# Substitutions in an antibody Fv against an ABM domain protein

The target was an ABM domain-containing protein from Dermatophilaceae, possibly a single domain of a longer chain. Its site combined a helical face, bearing both hydrophobic and acidic side chains, with a neighbouring loop and strand.

Target sequence: MTSFYAEFTAAAGREDDCARLVADYTQATRAEEGCVVFEPYVERDRPRRYFIYEVYEDDQAFADHVASPHGVQFNEQLGDVIEEDASRLKFLDRPPLND

Starting Fv: VH: DVQLQESGPSLVKPSQTLSLTCSVTGDSISSHFWSWIRKFPGNRLEYMGYVFSSSIIFYNPSLKSRISITRDTSKNQYYLDLNSVTTEDTATYYCANFLNRYWGQGTLVTVSA VL: DIVLTQSPATLSVTPGNSVSLSCRASQSIGNLFHWYQQKSHESPRLLIKASNKRISGIPSRFSGSGSGTDFTLSINSVETEDFGMYFCQQLYSLPYTFGGGTKLEIK

Modelled complex:
Amino acid sequence: MTSFYAEFTAAAGREDDCARLVADYTQATRAEEGCVVFEPYVERDRPRRYFIYEVYEDDQAFADHVASPHGVQFNEQLGDVIEEDASRLKFLDRPPLND
Amino acid sequence: DVQLQESGPSLVKPSQTLSLTCSVTGDSISSHFWSWIRKFPGNRLEYMGYVFSSSIIFYNPSLKSRISITRDTSKNQYYLDLNSVTTEDTATYYCANFLNRYWGQGTLVTVSA
Amino acid sequence: DIVLTQSPATLSVTPGNSVSLSCRASQSIGNLFHWYQQKSHESPRLLIKASNKRISGIPSRFSGSGSGTDFTLSINSVETEDFGMYFCQQLYSLPYTFGGGTKLEIK
């Protein structure tokens, strides 16, 4: 399992454009056979601040996702509507849990 | 403001390993994908590959077992190693971000005896 | 690999005239396509992304058009600073290949 979150901040005045891009990307990404989880959120007190939790079956499924036509298209369009140059990815490991 | 700067030797002998460094400022390399591209004499550009981590990489099949792209997040640098070079590997080498919006200045590497 | 064929190889133009540069892909790539300018001793400069979206800071005399397999870069009223090399790139499938370039030179 390859787990991470993506984060970025919608530019002021571009909130609706950013939301549309994220919604379309969510639909396309969830249709990938290798996508296990794709869950976008915004911060409650900073609603322009996005947090997207993502899980792929393995590193290859993630690499295929990034290099897919919809992946490239999203990252190309996202840069026009966010404060950052691109989304930032933070990779995650599961801590030891009693389950 | 993301900036990229290539560094490394300008002359490499045939059969040796070409090793280059890209220093990145203005952002952390650990959150993004980073690529190497080269331009041959005669203005032909070749996408060499990208790195995100040791297990999330792409290498152009034309370079296959000769290429390695690695990173050091503590130095905010990523690297190109090209093994067993020939005069055909003489080119200007560029580092660039994933979708090639931002490019380094380029470094000419000549492979010559 | 997707092959991009740029034409013409060289384009000679008098400043003030307009030109069009062609790039043709060996298969449909949608709009996942870049245009770059590269002047002597400089790195490539991204002009147009997504086939027709001009990058911030690029003069409005530059425009891109096309989708699928046939792409055009248009430069209205060429200025002396526009001379140099122009490259196209596809971003549809890895490796993200480039065209062979068009040299824009003074007539």

Nothing was measured in an assay: the structures and all effects on binding were model predictions. Numbering runs sequentially along each chain. Antibody residues are marked VH or VL, and unmarked residues belong to the target.

## Round 1

VH F33V/L99P with VL Y92H ranked far lower than the starting design. VH F33 (CDR-H1) had rested on F62 and V66, VH L99 (CDR-H3) on N75 and E76, and VL Y92 (CDR-L3) on P69. The variant could not be placed reliably on the target, so its contacts and the responsible substitution remained unknown.

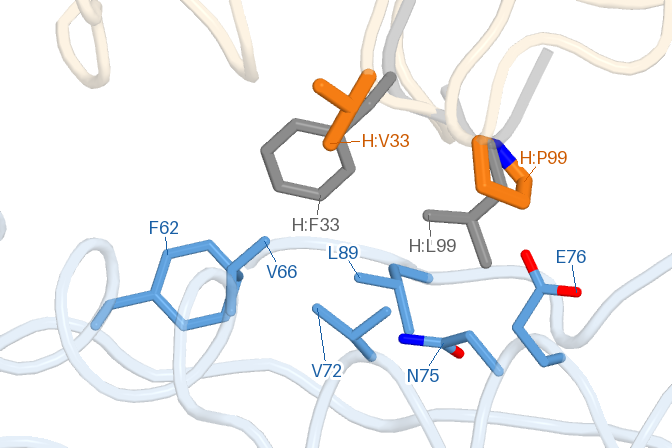
VH L99P and F33V near F62, V66, N75 and E76, with old side chains gray, new ones orange and target residues blue. Each close-up shows one of several predicted models, with close polar atoms joined by dashes; the description keeps to bonds found in a majority of the models.

## Round 2

VH L99D with VL L91I/Y92W was predicted to impair binding severely, and the start remained the running best. VL L91 (CDR-L3) had only grazed V72. Aspartate at VH 99 might have been repelled by E76, but the binding geometry was again too uncertain to tell.

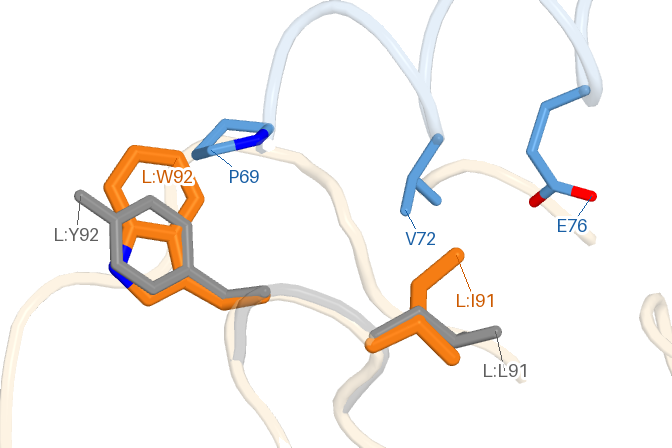
VL Y92W and L91I, laid onto the earlier design's pose, near P69, V72 and E76.

## Round 3

VH S31Y, in CDR-H1, ranked higher and became the running best. Serine had contacted R88. Tyrosine lay against both R88 and K90, and its backbone formed a hydrogen bond with that of L89. An aromatic ring suits the long aliphatic stems of arginine and lysine, and it may have steadied the loop against the strand.

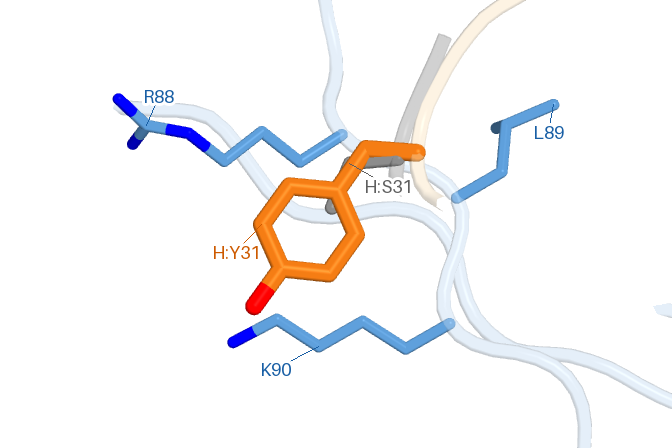
VH S31Y beside R88, L89 and K90.

## Round 4

With VH F33R/F52L and VL Y92W, the design ranked lower than the running best. Arginine at VH 33 kept V66 but lost F62, which leucine at VH 52 (CDR-H2) now reached in addition to F91. The VL tryptophan still covered P69. Placing a charge on the hydrophobic patch was a plausible cost, though not an isolated one.

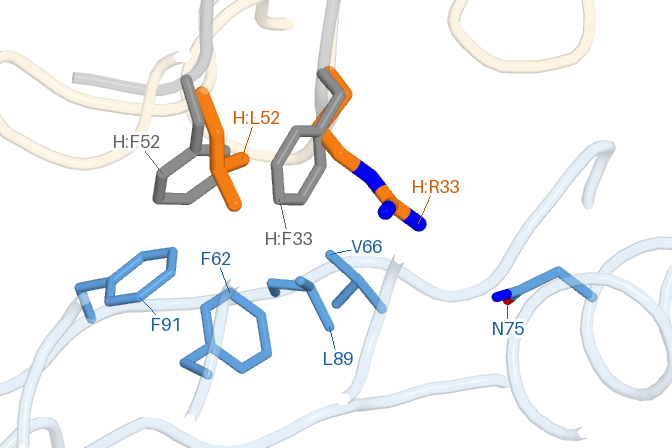
VH F33R and F52L near F62, V66 and F91.

## Round 5

VH L99Y was predicted to impair binding. Tyrosine retained N75 and E76, reached V72 and added a hydrogen bond to N75. However, VL H34 (CDR-L1) and the framework residue VL K49 no longer packed against E76. The larger ring seemed to gain its contacts at its neighbours' expense.

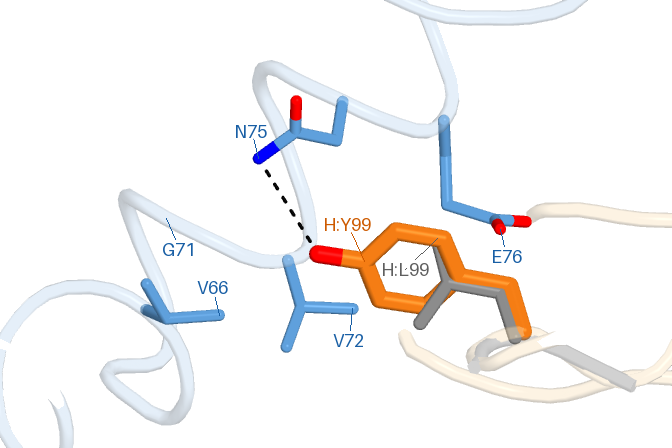
VH L99Y near V72, N75 and E76.

## Round 6

The pair VH F52V/L99Q ranked far lower. Valine stayed on F91, but glutamine left N75 and E76 and merely brushed A86, while VL K49 lost its packing on E76. New contacts from VH F33 to L89 and VH S53 to F91 apparently could not make up for the loosened hold on the helix.

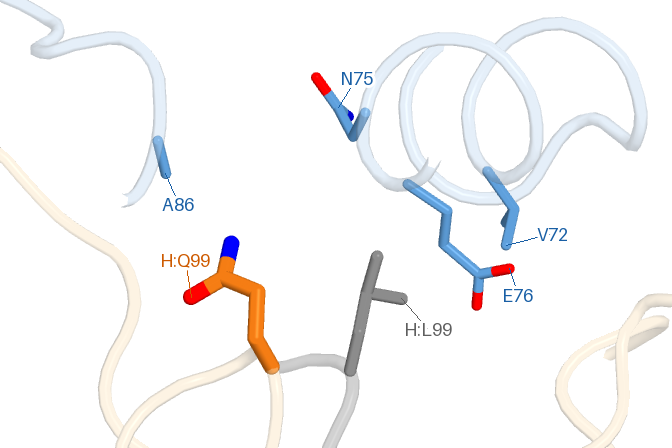
VH L99Q with V72, N75, E76 and A86.

## Round 7

A large predicted impairment followed VH H32W with VL L32T, both in the first CDR of their chains. In the running best, VH H32 lay against A86 and R88 and hydrogen-bonded to the S87 backbone. Tryptophan contacted N75 and L89 instead, and the VL threonine kept V72 and Q73 but lost P69. VL Y96 gained a hydrogen bond to the A67 backbone, but VH Y31 lost its bond to L89, and VH Y102 left D85. The bulky indole may have disturbed the fit along the loop and strand.

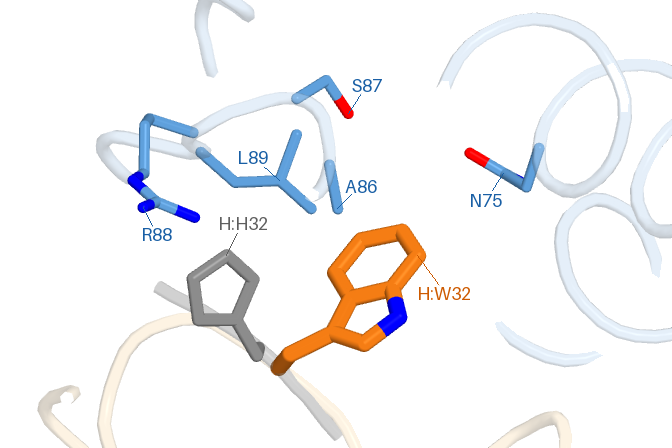
VH H32W among N75, A86, S87, R88 and L89.

## Round 8

VH D27E/F98G ranked lower. Glutamate at VH 27 (CDR-H1) preserved the salt bridge to R88 and added packing there, whereas glycine at VH 98 (CDR-H3) gave up phenylalanine's contact with V66. Removing that ring was the likelier cause, though the two were not tested apart.

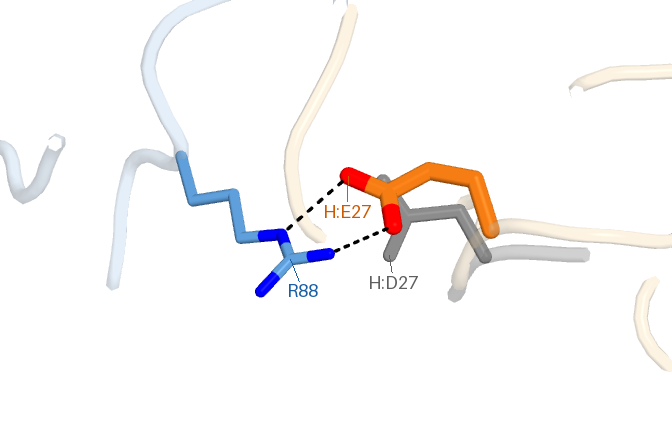
VH D27E beside R88.

## Round 9

VH Y31D/H32Q/L99W was predicted to impair binding greatly. Aspartate traded the R88–K90 stretch for F91, glutamine made no lasting contact, and tryptophan reached V72 and N75 but not E76. The VH D27 salt bridge to R88 and the VH Y102 packing on D85 also disappeared, suggesting that the hold on the loop and strand had largely come undone.

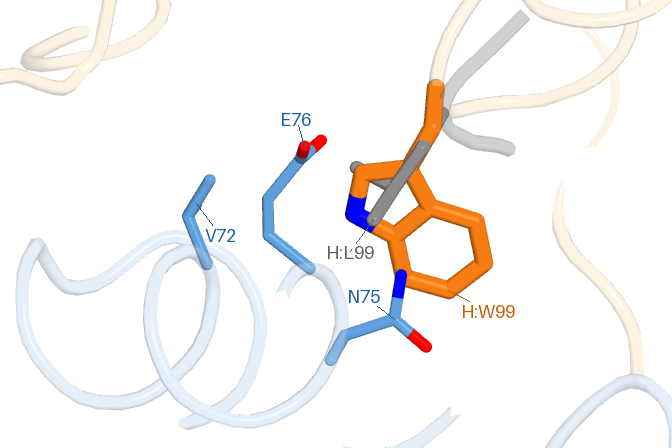
VH L99W near V72, N75 and E76.

## Round 10

VH Y31F/F33S ranked far below the running best. Phenylalanine at VH 31 still lay on R88 and K90, but without the backbone bond to L89. Serine at VH 33 lost F62 and V66, probably being too small and polar for that patch. VH F52 picked up V66, while VH Y102 parted from D85.

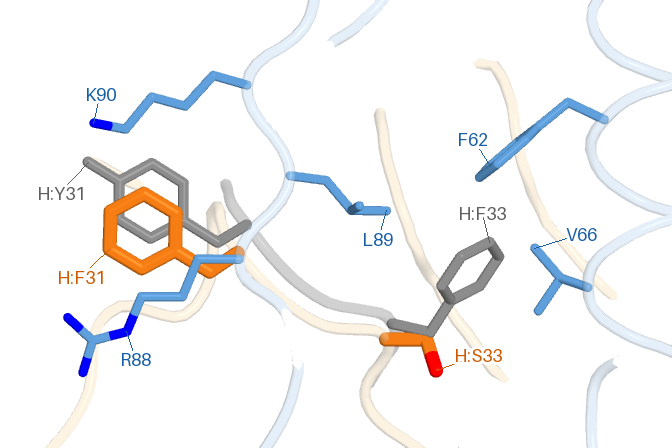
VH Y31F and F33S with F62, V66, R88, L89 and K90.

## Round 11

Combining VH Y31F with VH L99N also ranked far lower. Phenylalanine again kept the packing and lacked the L89 bond, while the short, polar asparagine lost N75 and scarcely reached E76. Because VH Y31F never appeared alone, the value of the tyrosine hydroxyl remained unsettled.

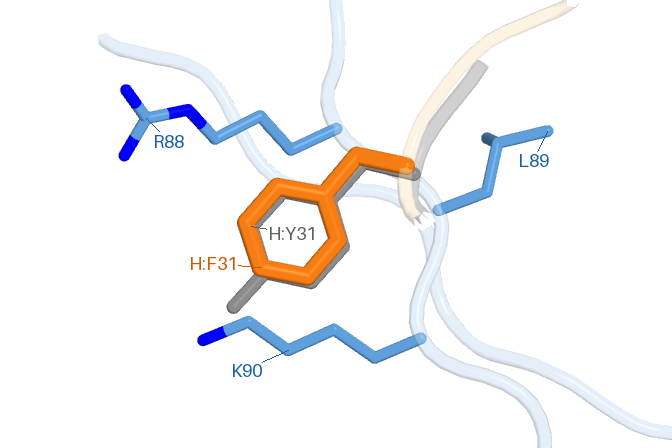
VH Y31F beside R88, L89 and K90.

## Round 12

The single substitution VH H32S was predicted to impair binding. Serine kept none of histidine's contacts with A86, S87 and R88, and the adjacent VH Y31 lost both its R88 packing and its L89 bond. Histidine therefore appeared to position its neighbour as well as to contact the target itself.

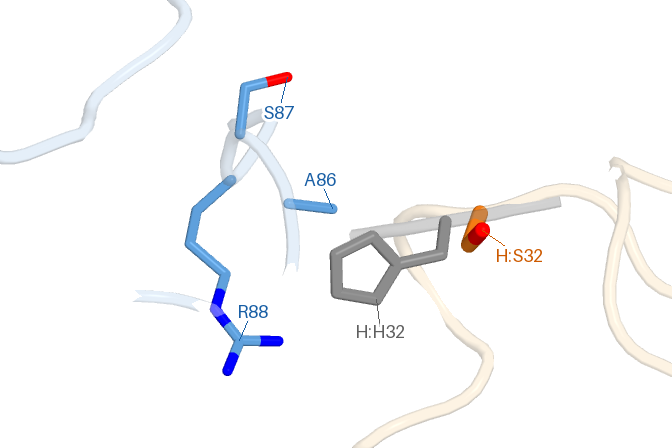
VH H32S near A86, S87 and R88.

## Round 13

VH Y31H/L99F ranked much lower. Histidine at VH 31 retained only K90, and VH H32 lost its S87 bond and R88 packing. Phenylalanine at VH 99, like tryptophan before it, touched V72 and N75 but missed E76. Disruption at either site could have explained the result.

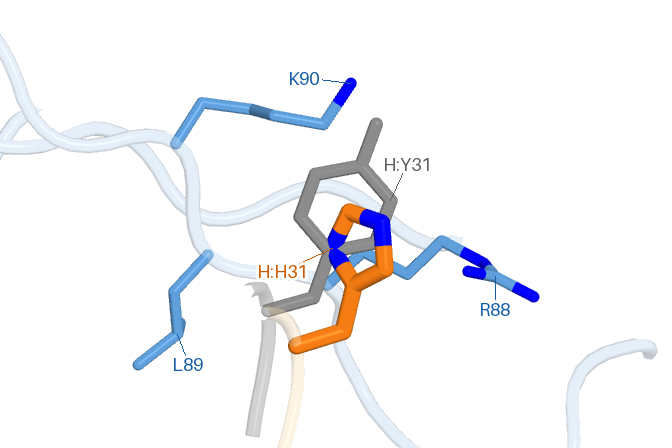
VH Y31H beside R88, L89 and K90.

## Round 14

VL Y96L, in CDR-L3, ranked lower. Tyrosine had only skimmed A67 and V72. Leucine made no persistent target contact, and VL K49 lost its packing on E76. Such marginal direct contacts explained little, so the effect may have been indirect.

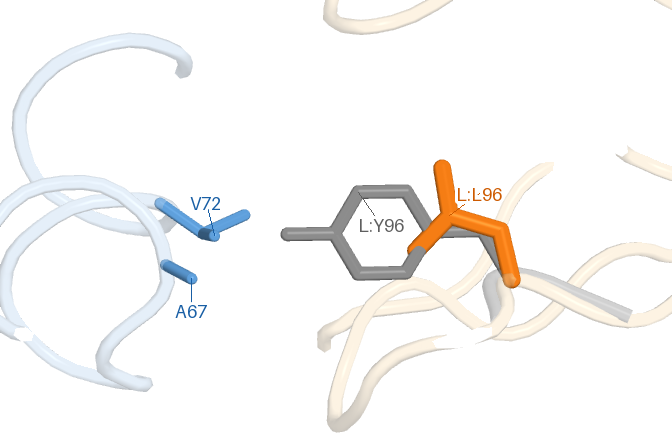
VL Y96L near A67 and V72.

## Round 15

For VH Y31M/Y102H, binding was predicted to be impaired. Methionine packed along R88, L89 and K90 and kept the backbone bond, which thus did not require an aromatic ring. Histidine at VH 102 (CDR-H3) still hydrogen-bonded to D85 but no longer packed against it. Either that loss or methionine's greater flexibility might have been responsible.

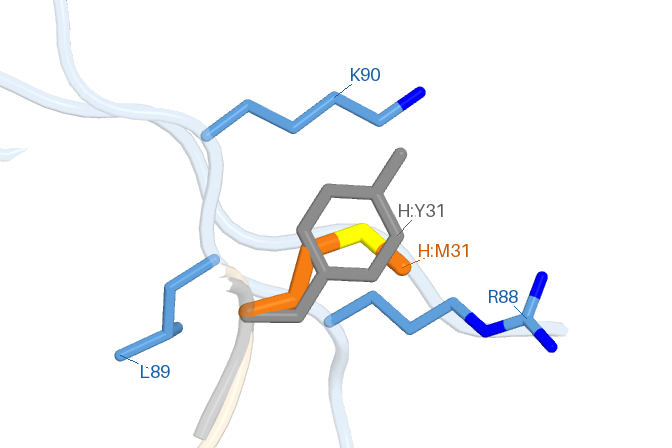
VH Y31M beside R88, L89 and K90.

## Round 16

VL G30E/Y96R was predicted to improve binding, and both substitutions joined VH S31Y in the running best. Glutamate at VL 30 (CDR-L1) brushed P69, where glycine had made no stable contact. Arginine at VL 96 still grazed V72 but no longer A67. These faint contacts did not explain the gain, and neither substitution could be credited alone.

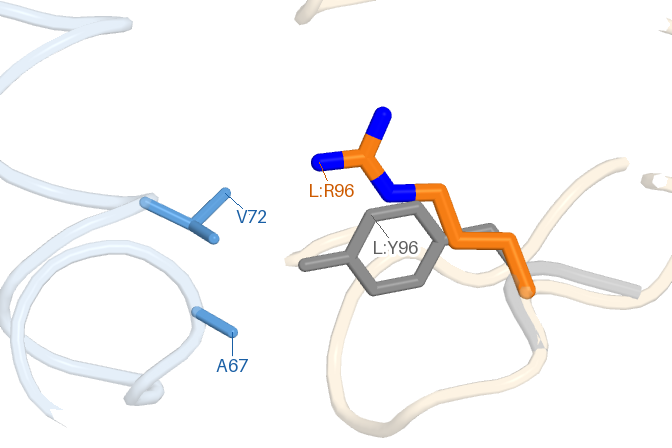
VL Y96R near A67 and V72.

## Round 17

VH L99H with VL N31D ranked far lower than the new running best. Histidine kept N75 and E76 and added a hydrogen bond to E76, yet VL K49 lost its packing there. VL 31 (CDR-L1) only grazed Q73 before and after, although its new negative charge may have mattered near an acidic surface. As in round 5, an extra hydrogen bond at VH 99 did not ensure a gain.

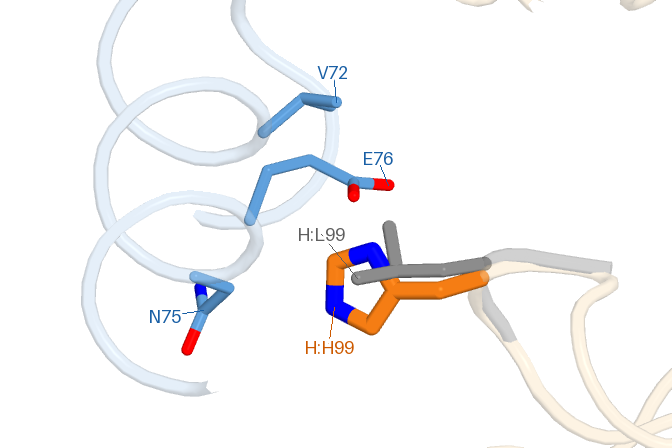
VH L99H near V72, N75 and E76.

## Round 18

VH S28E/F33L with VL K53T ranked higher and was carried forward. VH 28 (CDR-H1) stayed clear of the target, and VL 53 (CDR-L2) remained at the fringe of D80. Leucine at VH 33 kept V66 but gave up F62, and VH F52 lost a contact with L89. The contacts offered no explanation for the gain, but showed that VH 33 could do without an aromatic ring in this combination.

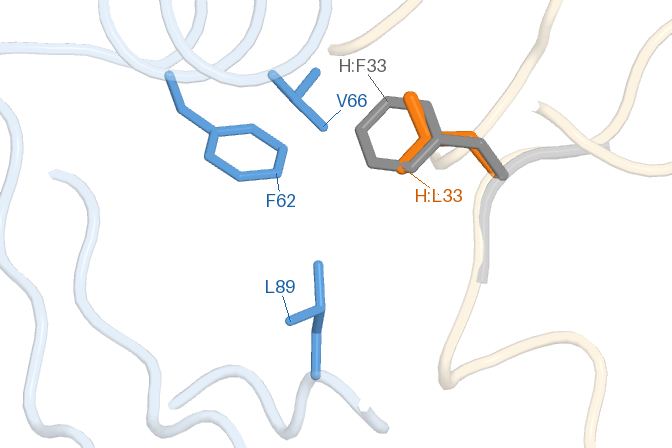
VH F33L near F62, V66 and L89.

## The resulting design

The best design overall carried VH S28E/S31Y/F33L and VL G30E/K53T/Y96R. It ranked far higher than the start, and its interface was predicted with confidence.

Final Fv: VH: DVQLQESGPSLVKPSQTLSLTCSVTGDEISYHLWSWIRKFPGNRLEYMGYVFSSSIIFYNPSLKSRISITRDTSKNQYYLDLNSVTTEDTATYYCANFLNRYWGQGTLVTVSA VL: DIVLTQSPATLSVTPGNSVSLSCRASQSIENLFHWYQQKSHESPRLLIKASNTRISGIPSRFSGSGSGTDFTLSINSVETEDFGMYFCQQLYSLPRTFGGGTKLEIK

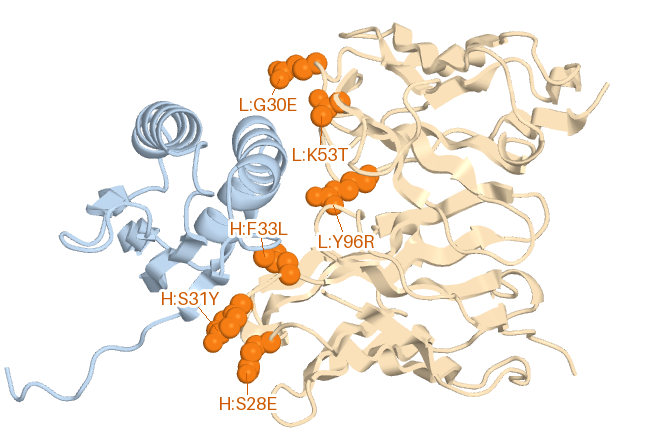
The whole final complex, with the target pale blue, the Fv pale orange and side chains that differ from the start as orange spheres.

## What the predictions favored

Along the loop and strand, the predictions favored tyrosine at VH 31 over R88 and K90, with a backbone bond to L89. This was the only gain traced to a single substitution. It worked alongside VH H32 at A86–R88, an acidic VH 27 paired with R88, and VH Y102 on D85.

The hydrophobic surface was best matched by nonpolar side chains: VH L33 and F98 on V66, VH F52 and I56 around F91 and F62, and VL L32, L91, Y92 and L94 across A67, P69 and V72. Nearby acids had polar partners, with VH S55 at D59, VL H34 at E76 and VL K49 at D80. Leucine was preferred at VH 99, against N75 and E76. Every variant replacing it ranked lower, although only tyrosine was tested alone.

The predictions argued against aromatic or polar replacements at VH 99, replacing VH H32, and leucine at VL 96. Less directly, they disfavored small or charged side chains at VH 33 and glycine at VH 98. Added contacts tended not to help when they displaced those of neighbouring residues.